The target is pseudoazurin from Bombella.

Target sequence: MEDSMFKFAGGALALFMATALSATAATVDVKMLTHGSDGAYAFEPGVVRIHSGDSVRFIPTDRGHNVQSIPGMIPAGAQSFSVPFSQERTIKFTTPGVYGYKCLPHYSFGMVGLVVVDNANNEAQARKAPMYGKAKDRFEQLFQQVDNASK

Starting binder: MSEEDKERLKELLKRLYKIAPPGNREFIQKVIKNPGEQYLEAVRNLYEALKKIEKYREKMKEEGLLEEFEEFFEEQ

Computed backbone of the complex, before any changes:
């Protein structure tokens, strides 16, 4: 007497409605300041963390500053970027890695910044770029922020 | 900016180039090559920053640059 297990083969059809998370690209603001929080020329925040496809909006809160990416401080294959003097510009980032930039007239006074896109895998190479004046000290502080956040 | 102002700015910056920190030379050369009103605030900020440092203030004073930069910016 074989009592058939007439378990219905209609197991719960778990319809996973994969709601496509609409990953809207984000934009993060960086201010260009003549007198930052410590009284020095600054980009604030000095380090921003974004994802590939996100953007940074550089805001001329104070006039007389620009943005220029630093050769040797960007990921291999990434495009250089710039913001003209006293202008607002939004820059989109795609290639993962760390991007170093400066204000050209105020570099030696430490007016520098970092953008981190997903990871900082090129940090060792970026740290080898020539550095001058107070920019050397400021980049060490900024890279420490990158290192600490990675932990 | 008048042509006269552009030539004056170029002359001042050529003299500043000789005493400025190495980290400022790229910017100074950029403005010498193509002087324009878009750089005036940045040049003023550079001048003011150098003036706050005794070493560079004294060098600019020896060259007469303090007086000439003050006069130039007053005329702008």
């Amino acid at each position: 007497m074989e009592d058939s297990m007439f378990k219905f083969a209609g197991g719960a059809l778990a319809l996973f409605m994969a709601t496509a998370l609409s990953a809207t690209a984000a934009t993060v603001d960086v201010k260009m300041l003549t007198h930052g929080s410590d009284g020095a020329y600054a980009f604030e925040p000095g380090v921003v963390r974004i994802h590939s496809g996100d953007s940074v909006r550089f805001i001329p809160t104070d006039r007389g500053h620009n943005v220029q990416s630093i050769p040797g401080m960007i990921p291999a294959g990434a495009q250089s970027f710039s913001v003209p003097f006293s202008q607002e510009r939004t820059i989109k980032f795609t290639t993962p890695g760390v991007y170093g930039y400066k204000c050209l007239p105020h570099y030696s006074f430490g007016m520098v910044g970092l953008v981190v896109v997903d990871n900082a895998n090129n940090e060792a190479q970026a740290r080898k770029a020539p550095m001058y004046g107070k920019a050397k000290d400021r980049f060490e502080q900024l890279f420490q922020q990158v290192d600490n956040a990675s932990k | 900016m008048s042509e006269e102002d552009k030539e004056r700015l170029k002359e001042l910056l050529k003299r500043l180039y000789k005493i400025a920190p190495p980290g400022n030379r790229e910017f100074i050369q950029k403005v010498i090559k193509n002087p324009g009103e878009q750089y005036l605030e940045a040049v003023r900020n550079l001048y003011e920053a150098l003036k706050k440092i005794e070493k560079y203030r004294e060098k600019m004073k020896e060259e007469g640059l303090l007086e000439e930069f003050e006069e130039f910016f007053e005329e702008q």

All the structures and binding outcomes here come from computation, and none has been measured.

Q: The binder's Y39 and A42 rest against the target's F85, A42 also meets target G64, and L65 has no steady contact. Should I worry about Y39N/A42Q/L65I?

A: Yes, binding is predicted to worsen, and the model cannot place this mutant reliably. Losing a ring and adding bulk beside F85 could both hurt, but the swaps are not separated.

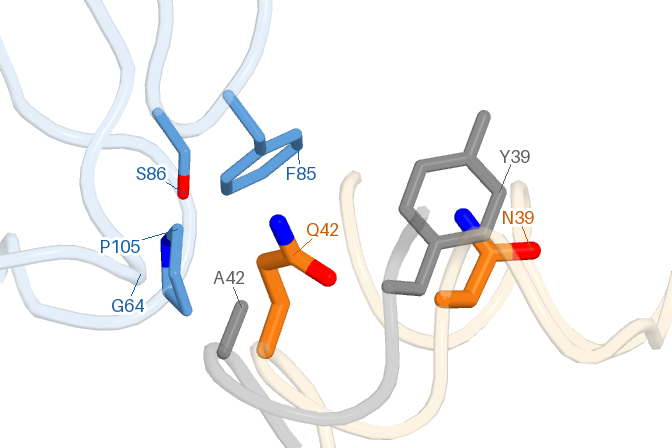
A42Q and Y39N near target G64, F85 and P105, with old side chains gray, new ones orange and target residues blue. These views use one predicted model apiece and draw its polar contacts as dashes; a bond that most other predictions lack is treated as absent in the text.

Q: A49, in the binder's third helix, lies against target Y41 and F109. Is A49H a help, a hindrance or neither?

A: Neither, as modelled. Histidine touches the same two rings, so there seems to be room for it but little to gain. The starting binder stays.

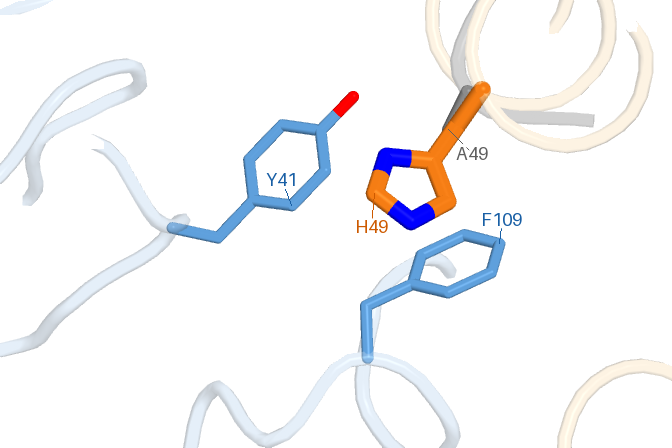
A49H beside target Y41 and F109.

Q: Binder P21 grazes target S108. E26 forms a salt bridge with target K102 and contacts Q68 and L104, while E41 pairs with target R63. Does P21G/E26R/E41V enhance binding?

A: No, it reduces predicted binding, and the mutant's placement is uncertain. Removing two acids that face positive charges, and making one of them positive too, is a plausible cause.

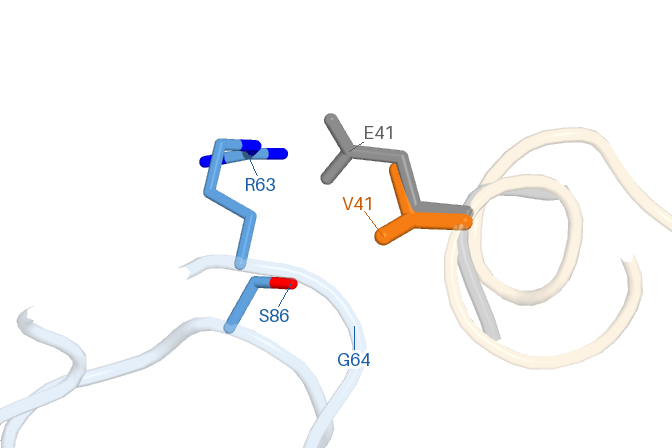
E41V laid onto the earlier design's pose, near target R63, G64 and S86.

Q: Binder E41 pairs with target R63, and its neighbor A42 sits against target G64 and F85. Could E41D/A42G wreck binding?

A: No, it should enhance it greatly, and this becomes the best design so far. D41 keeps the salt bridge and adds a hydrogen bond to target S86, while G42 only brushes the surface. Binder N45 gains a hydrogen bond to the backbone of target G64, though it loses one to target Y41, and E26 lets go of target Q68 and L104. Smaller residues may let the third helix settle closer, but neither swap can take the credit alone.

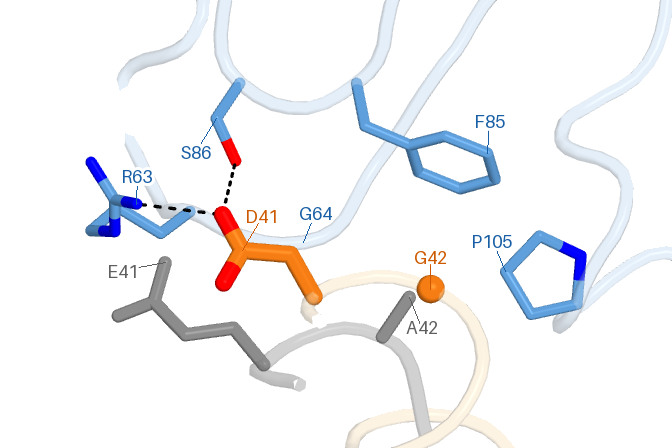
E41D and A42G with target R63, G64, F85 and S86.

Q: In that design, binder P22 leans on target Y132, E26 pairs with target K102, and Q38 skims target F85. What's the verdict on P22I/E26F/Q38M?

A: A large predicted hindrance, with no dependable binding position. Phenylalanine cannot replace the salt bridge to K102, which may explain some of the loss.

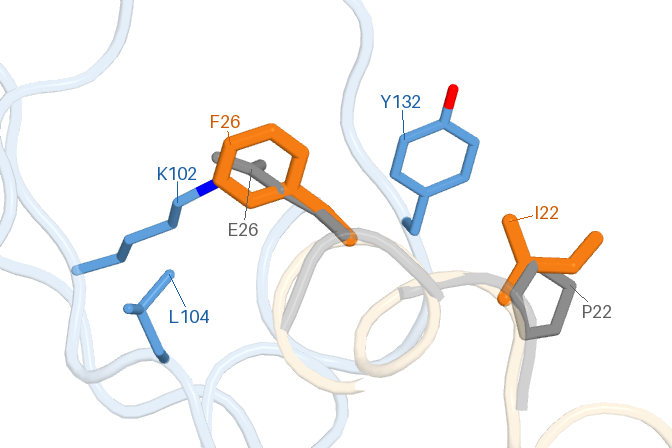
E26F and P22I laid onto the earlier design's pose, near target K102, L104 and Y132.

Q: Binder G42 just brushes target G64, F85 and P105, and L46 rests on P105. Does G42Q/L46V improve binding?

A: No, predicted binding falls sharply. Q42 presses against all three target residues and V46 still meets P105, but binder D41 loses its links to target R63 and S86. Glutamine may prop the helix away from the surface, so filling a gap need not help.

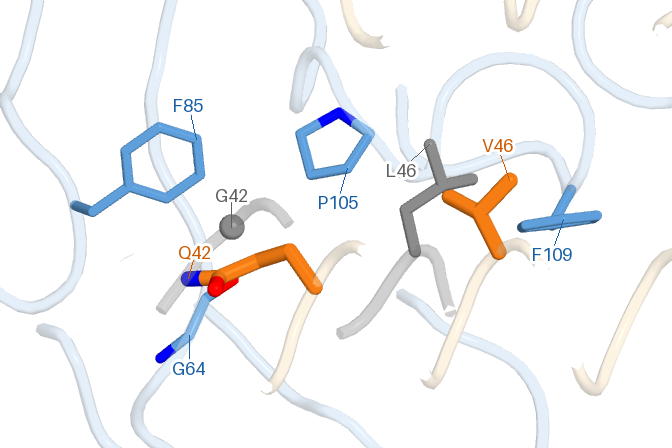
G42Q and L46V with target G64, F85, P105 and F109.

Q: Binder D41 bonds to target R63 and S86, while K52 lightly touches the target's Y41. Is D41Y/K52E cause for concern?

A: Yes, binding is expected to be much weaker. The new tyrosine lies against R63 and hydrogen bonds to it, but the salt bridge and the S86 bond are gone, and E52 finds no steady partner. A neutral ring is probably a poor substitute for an acid here.

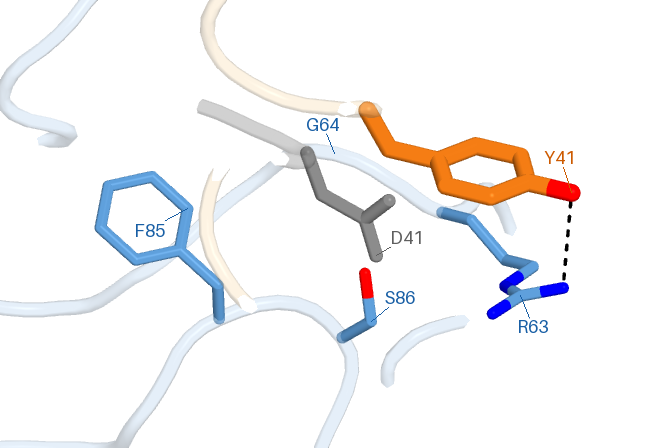
D41Y near target R63, F85 and S86.

Q: Binder P22 sits against target Y132, and K30, further along the second helix, grazes target L104. Does P22G/K30L help or hinder?

A: It hinders badly in the prediction. G22 loses Y132, and L30 still only grazes L104. Binder P21 and L46 also slip off target S108 and P105. Glycine may loosen the start of the helix, though K30L could contribute too.

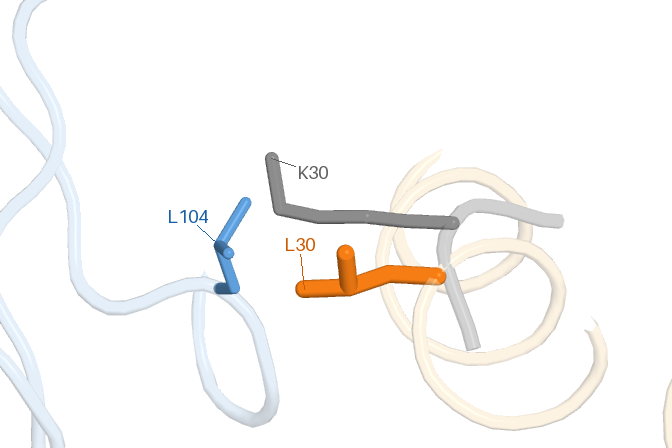
K30L beside target L104.

Q: Binder N24 hydrogen bonds to target S108 and to the backbone of target P105. Does N24K enhance binding?

A: No, computed binding drops steeply, and the model cannot settle on a placement. Asparagine's short amide can both donate and accept hydrogen bonds. Lysine is longer, charged and only donates, so it likely fits this loop poorly.

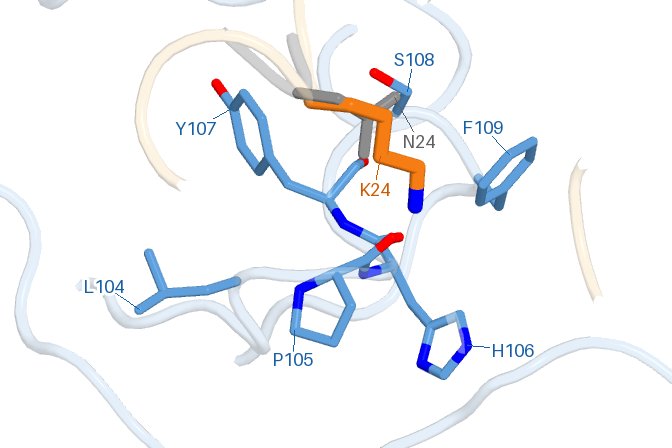
N24K laid onto the earlier design's pose, by the target loop from L104 to F109.

Q: The backbone of binder G23 hydrogen bonds to target S108, while Y39 and L46 rest on target F85 and P105. Might G23N/Y39W/L46F damage binding?

A: Yes, it is predicted to weaken. W39 and F46 keep their partners, but N23 trades the S108 bond for contact with target Y132, and binder P21 leaves S108 as well. A side chain at 23 may disturb this close approach.

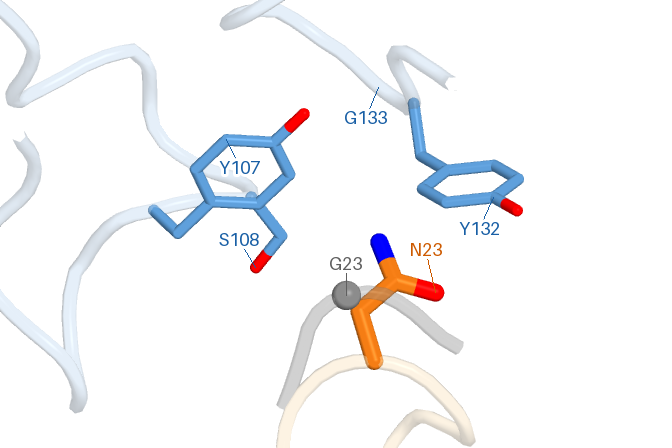
G23N near target Y107, S108 and Y132.

Q: Binder E26 pairs with target K102, and Y39 covers target F85. What's your call on E26P/Y39S?

A: A major hindrance, as modelled, leaving the binder's position in doubt. The mutant gives up both an acid and a ring, and proline may also distort the second helix.

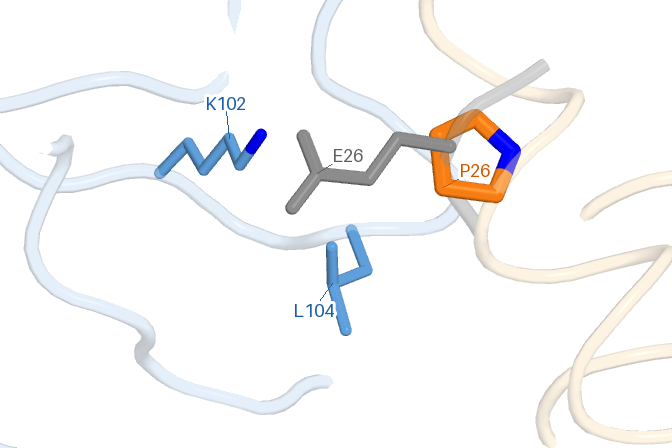
E26P near target K102 and L104.

Q: Binder K30 makes only glancing contact with target L104. Does K30Y strengthen binding?

A: No, predicted binding is far weaker. Y30 has no steady contact with the target, but losing so light a touch does not explain so large a drop.

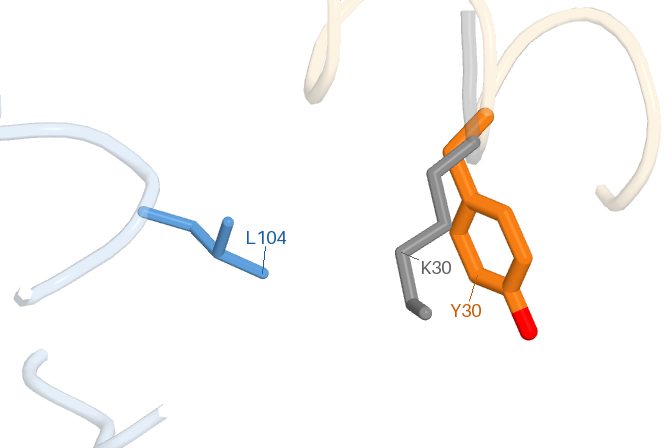
K30Y beside target L104.

Q: Binder L46 rests on target P105. Should I be nervous about L46Y?

A: Yes, binding is expected to worsen. Tyrosine keeps P105 and reaches target F109, and binder N24 and E26 gain contacts with target L104. However, binder N45 loses its hydrogen bond to target G64. The ring or its hydroxyl may nudge the helix out of place.

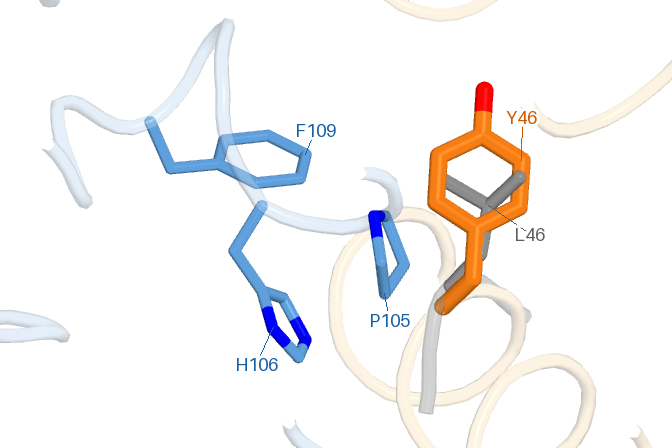
L46Y with target P105, H106 and F109.

Q: Binder P22 leans on target Y132. Is P22I a help, a hindrance or neither?

A: Neither, by prediction, so it is not kept. Isoleucine meets Y132 too, suggesting that another nonpolar side chain can do this job. It also points to E26F or Q38M as the trouble in P22I/E26F/Q38M.

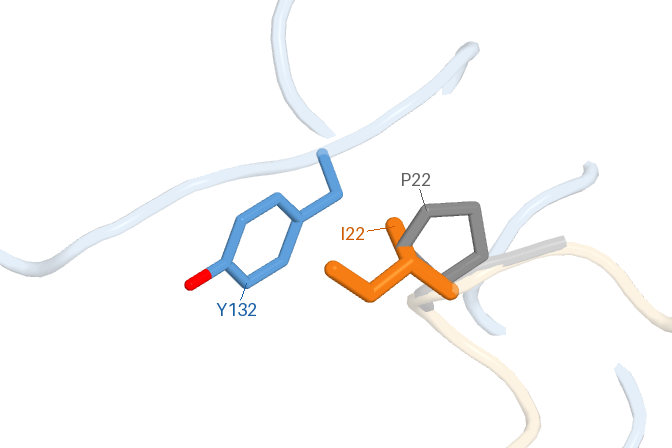
P22I beside target Y132.

Q: Binder N45 hydrogen bonds to the backbone of target R63 and G64, and nestles against G64 and target H106. Does N45S enhance binding?

A: Yes, by a large predicted margin, and it joins E41D/A42G in the best design so far. S45 gives up the R63 bond but keeps its hold on G64, and its backbone now hydrogen bonds to H106. The shorter side chain probably lets the helix approach these loops while still offering a hydrogen bond.

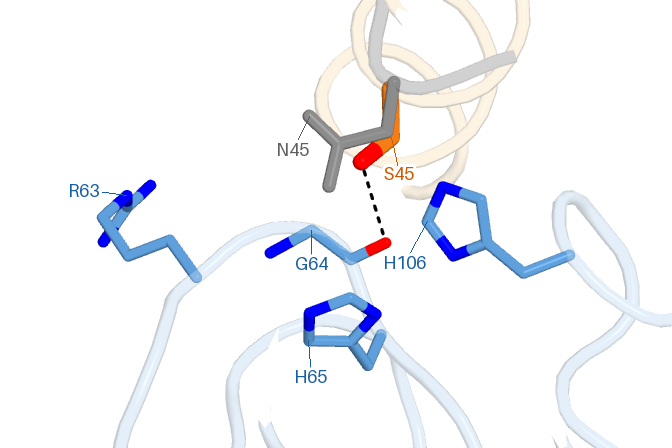
N45S with target R63, G64 and H106.

Q: Binder P22 and L46 touch target Y132 and P105 respectively, while L66 has no steady contact. Could P22F/L46F/L66I spoil binding?

A: No, it should improve it, and all three swaps are carried forward. F22 keeps Y132, F46 spans target P105 and F109, and I66 stays off the interface. Binder N24 adds a hydrogen bond to the backbone of target L104. Broader nonpolar contact may help, but L46F also appeared in a weaker mutant, so its benefit may depend on context, or the gain may lie in the other swaps.

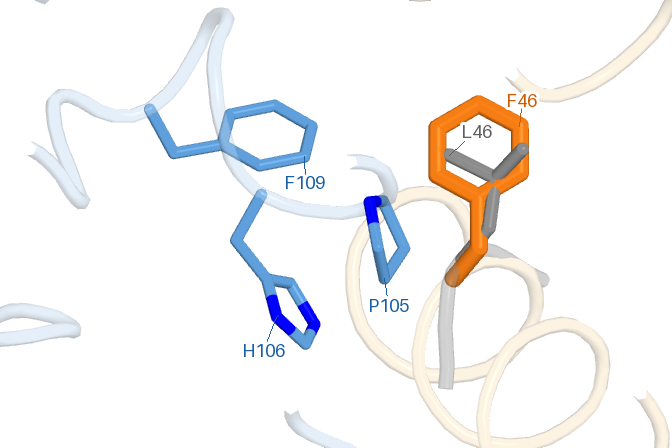
L46F with target P105, H106 and F109.

Q: Binder P21 lies against target S108, and the backbone of G23 hydrogen bonds to it. How would you judge P21S/G23Y?

A: As a severe predicted hindrance, with no trustworthy placement. Tyrosine may crowd a spot that glycine fits, and serine gives up proline's rigidity.

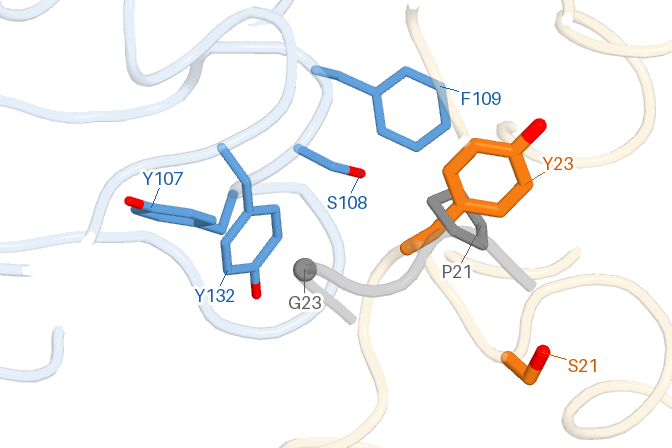
G23Y and P21S near target Y107, S108 and Y132.

Q: Binder N24 now hydrogen bonds to target S108 and the backbone of target L104 and P105. Does N24H improve binding?

A: No, modelled binding declines. Histidine bonds to target P105, Y107 and S108 and touches more of the loop, but the L104 bond goes, and binder F46 loses target F109. As with lysine, a larger residue seems to fit less well than asparagine.

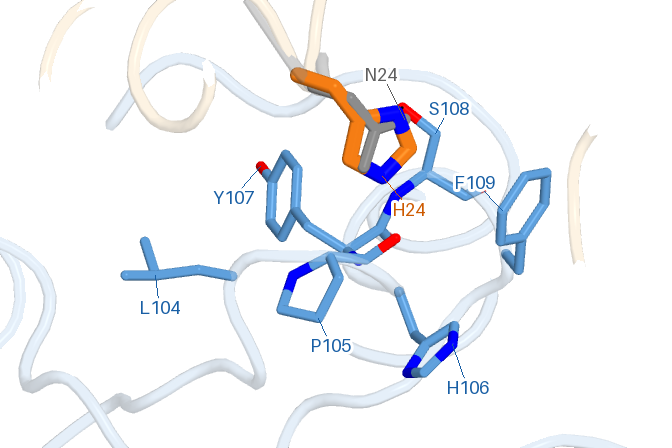
N24H against the target loop from L104 to F109.

Q: Binder E26 pairs with target K102, K30 rests on target L104, and S45 bonds to target G64 and H106. Should E26Q/K30Y/S45D worry me?

A: Yes, binding is predicted to suffer greatly, and the placement becomes unreliable. K30Y already fared badly alone. Neutralizing E26 and setting an acid against the target's backbone could add to the damage.

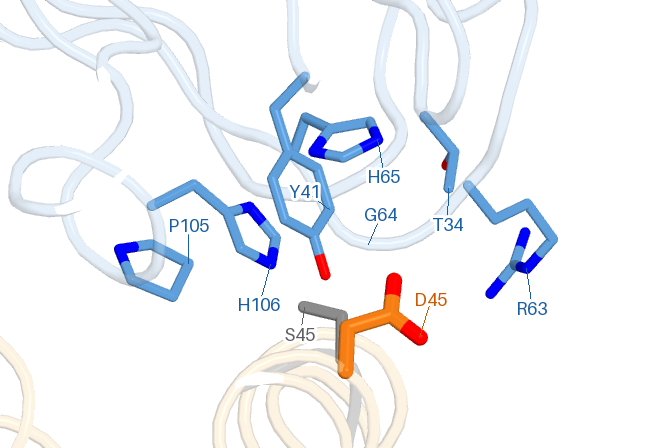
S45D near target R63, G64 and H106.

The best design overall is P22F/E41D/A42G/N45S/L46F/L66I. It is predicted to bind far better than the start, with a confidently modelled interface.

Final binder: MSEEDKERLKELLKRLYKIAPFGNREFIQKVIKNPGEQYLDGVRSFYEALKKIEKYREKMKEEGLIEEFEEFFEEQ

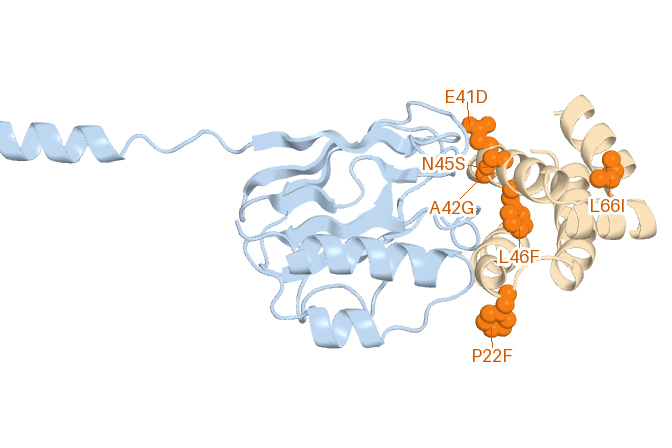
The final complex, with the target pale blue, the binder pale orange and changed side chains as orange spheres.

So what does this target want? The predictions favor small residues where the binder's third helix meets the target loops: glycine at 42 and serine at 45, both near target G64. They favor acids facing the target's positive charges, with D41 at R63 and E26 at K102, although neither position was changed alone. In the second helix, G23 and N24 supply hydrogen bonds to the target's L104 to S108 stretch.

Nonpolar contacts complete the modelled interface. Binder F22 meets target Y132, F27 and Y39 cover target F85, and F46, A49 and I53 gather around target F109. Keep P21 and K30, even though the contacts say little about why that lysine matters. The predictions argue against larger side chains at 23, 24 and 42, tyrosine at 30 or 46, and removing either acid. Extra contacts at one position can come with weaker predicted binding, so check what the neighbors lose.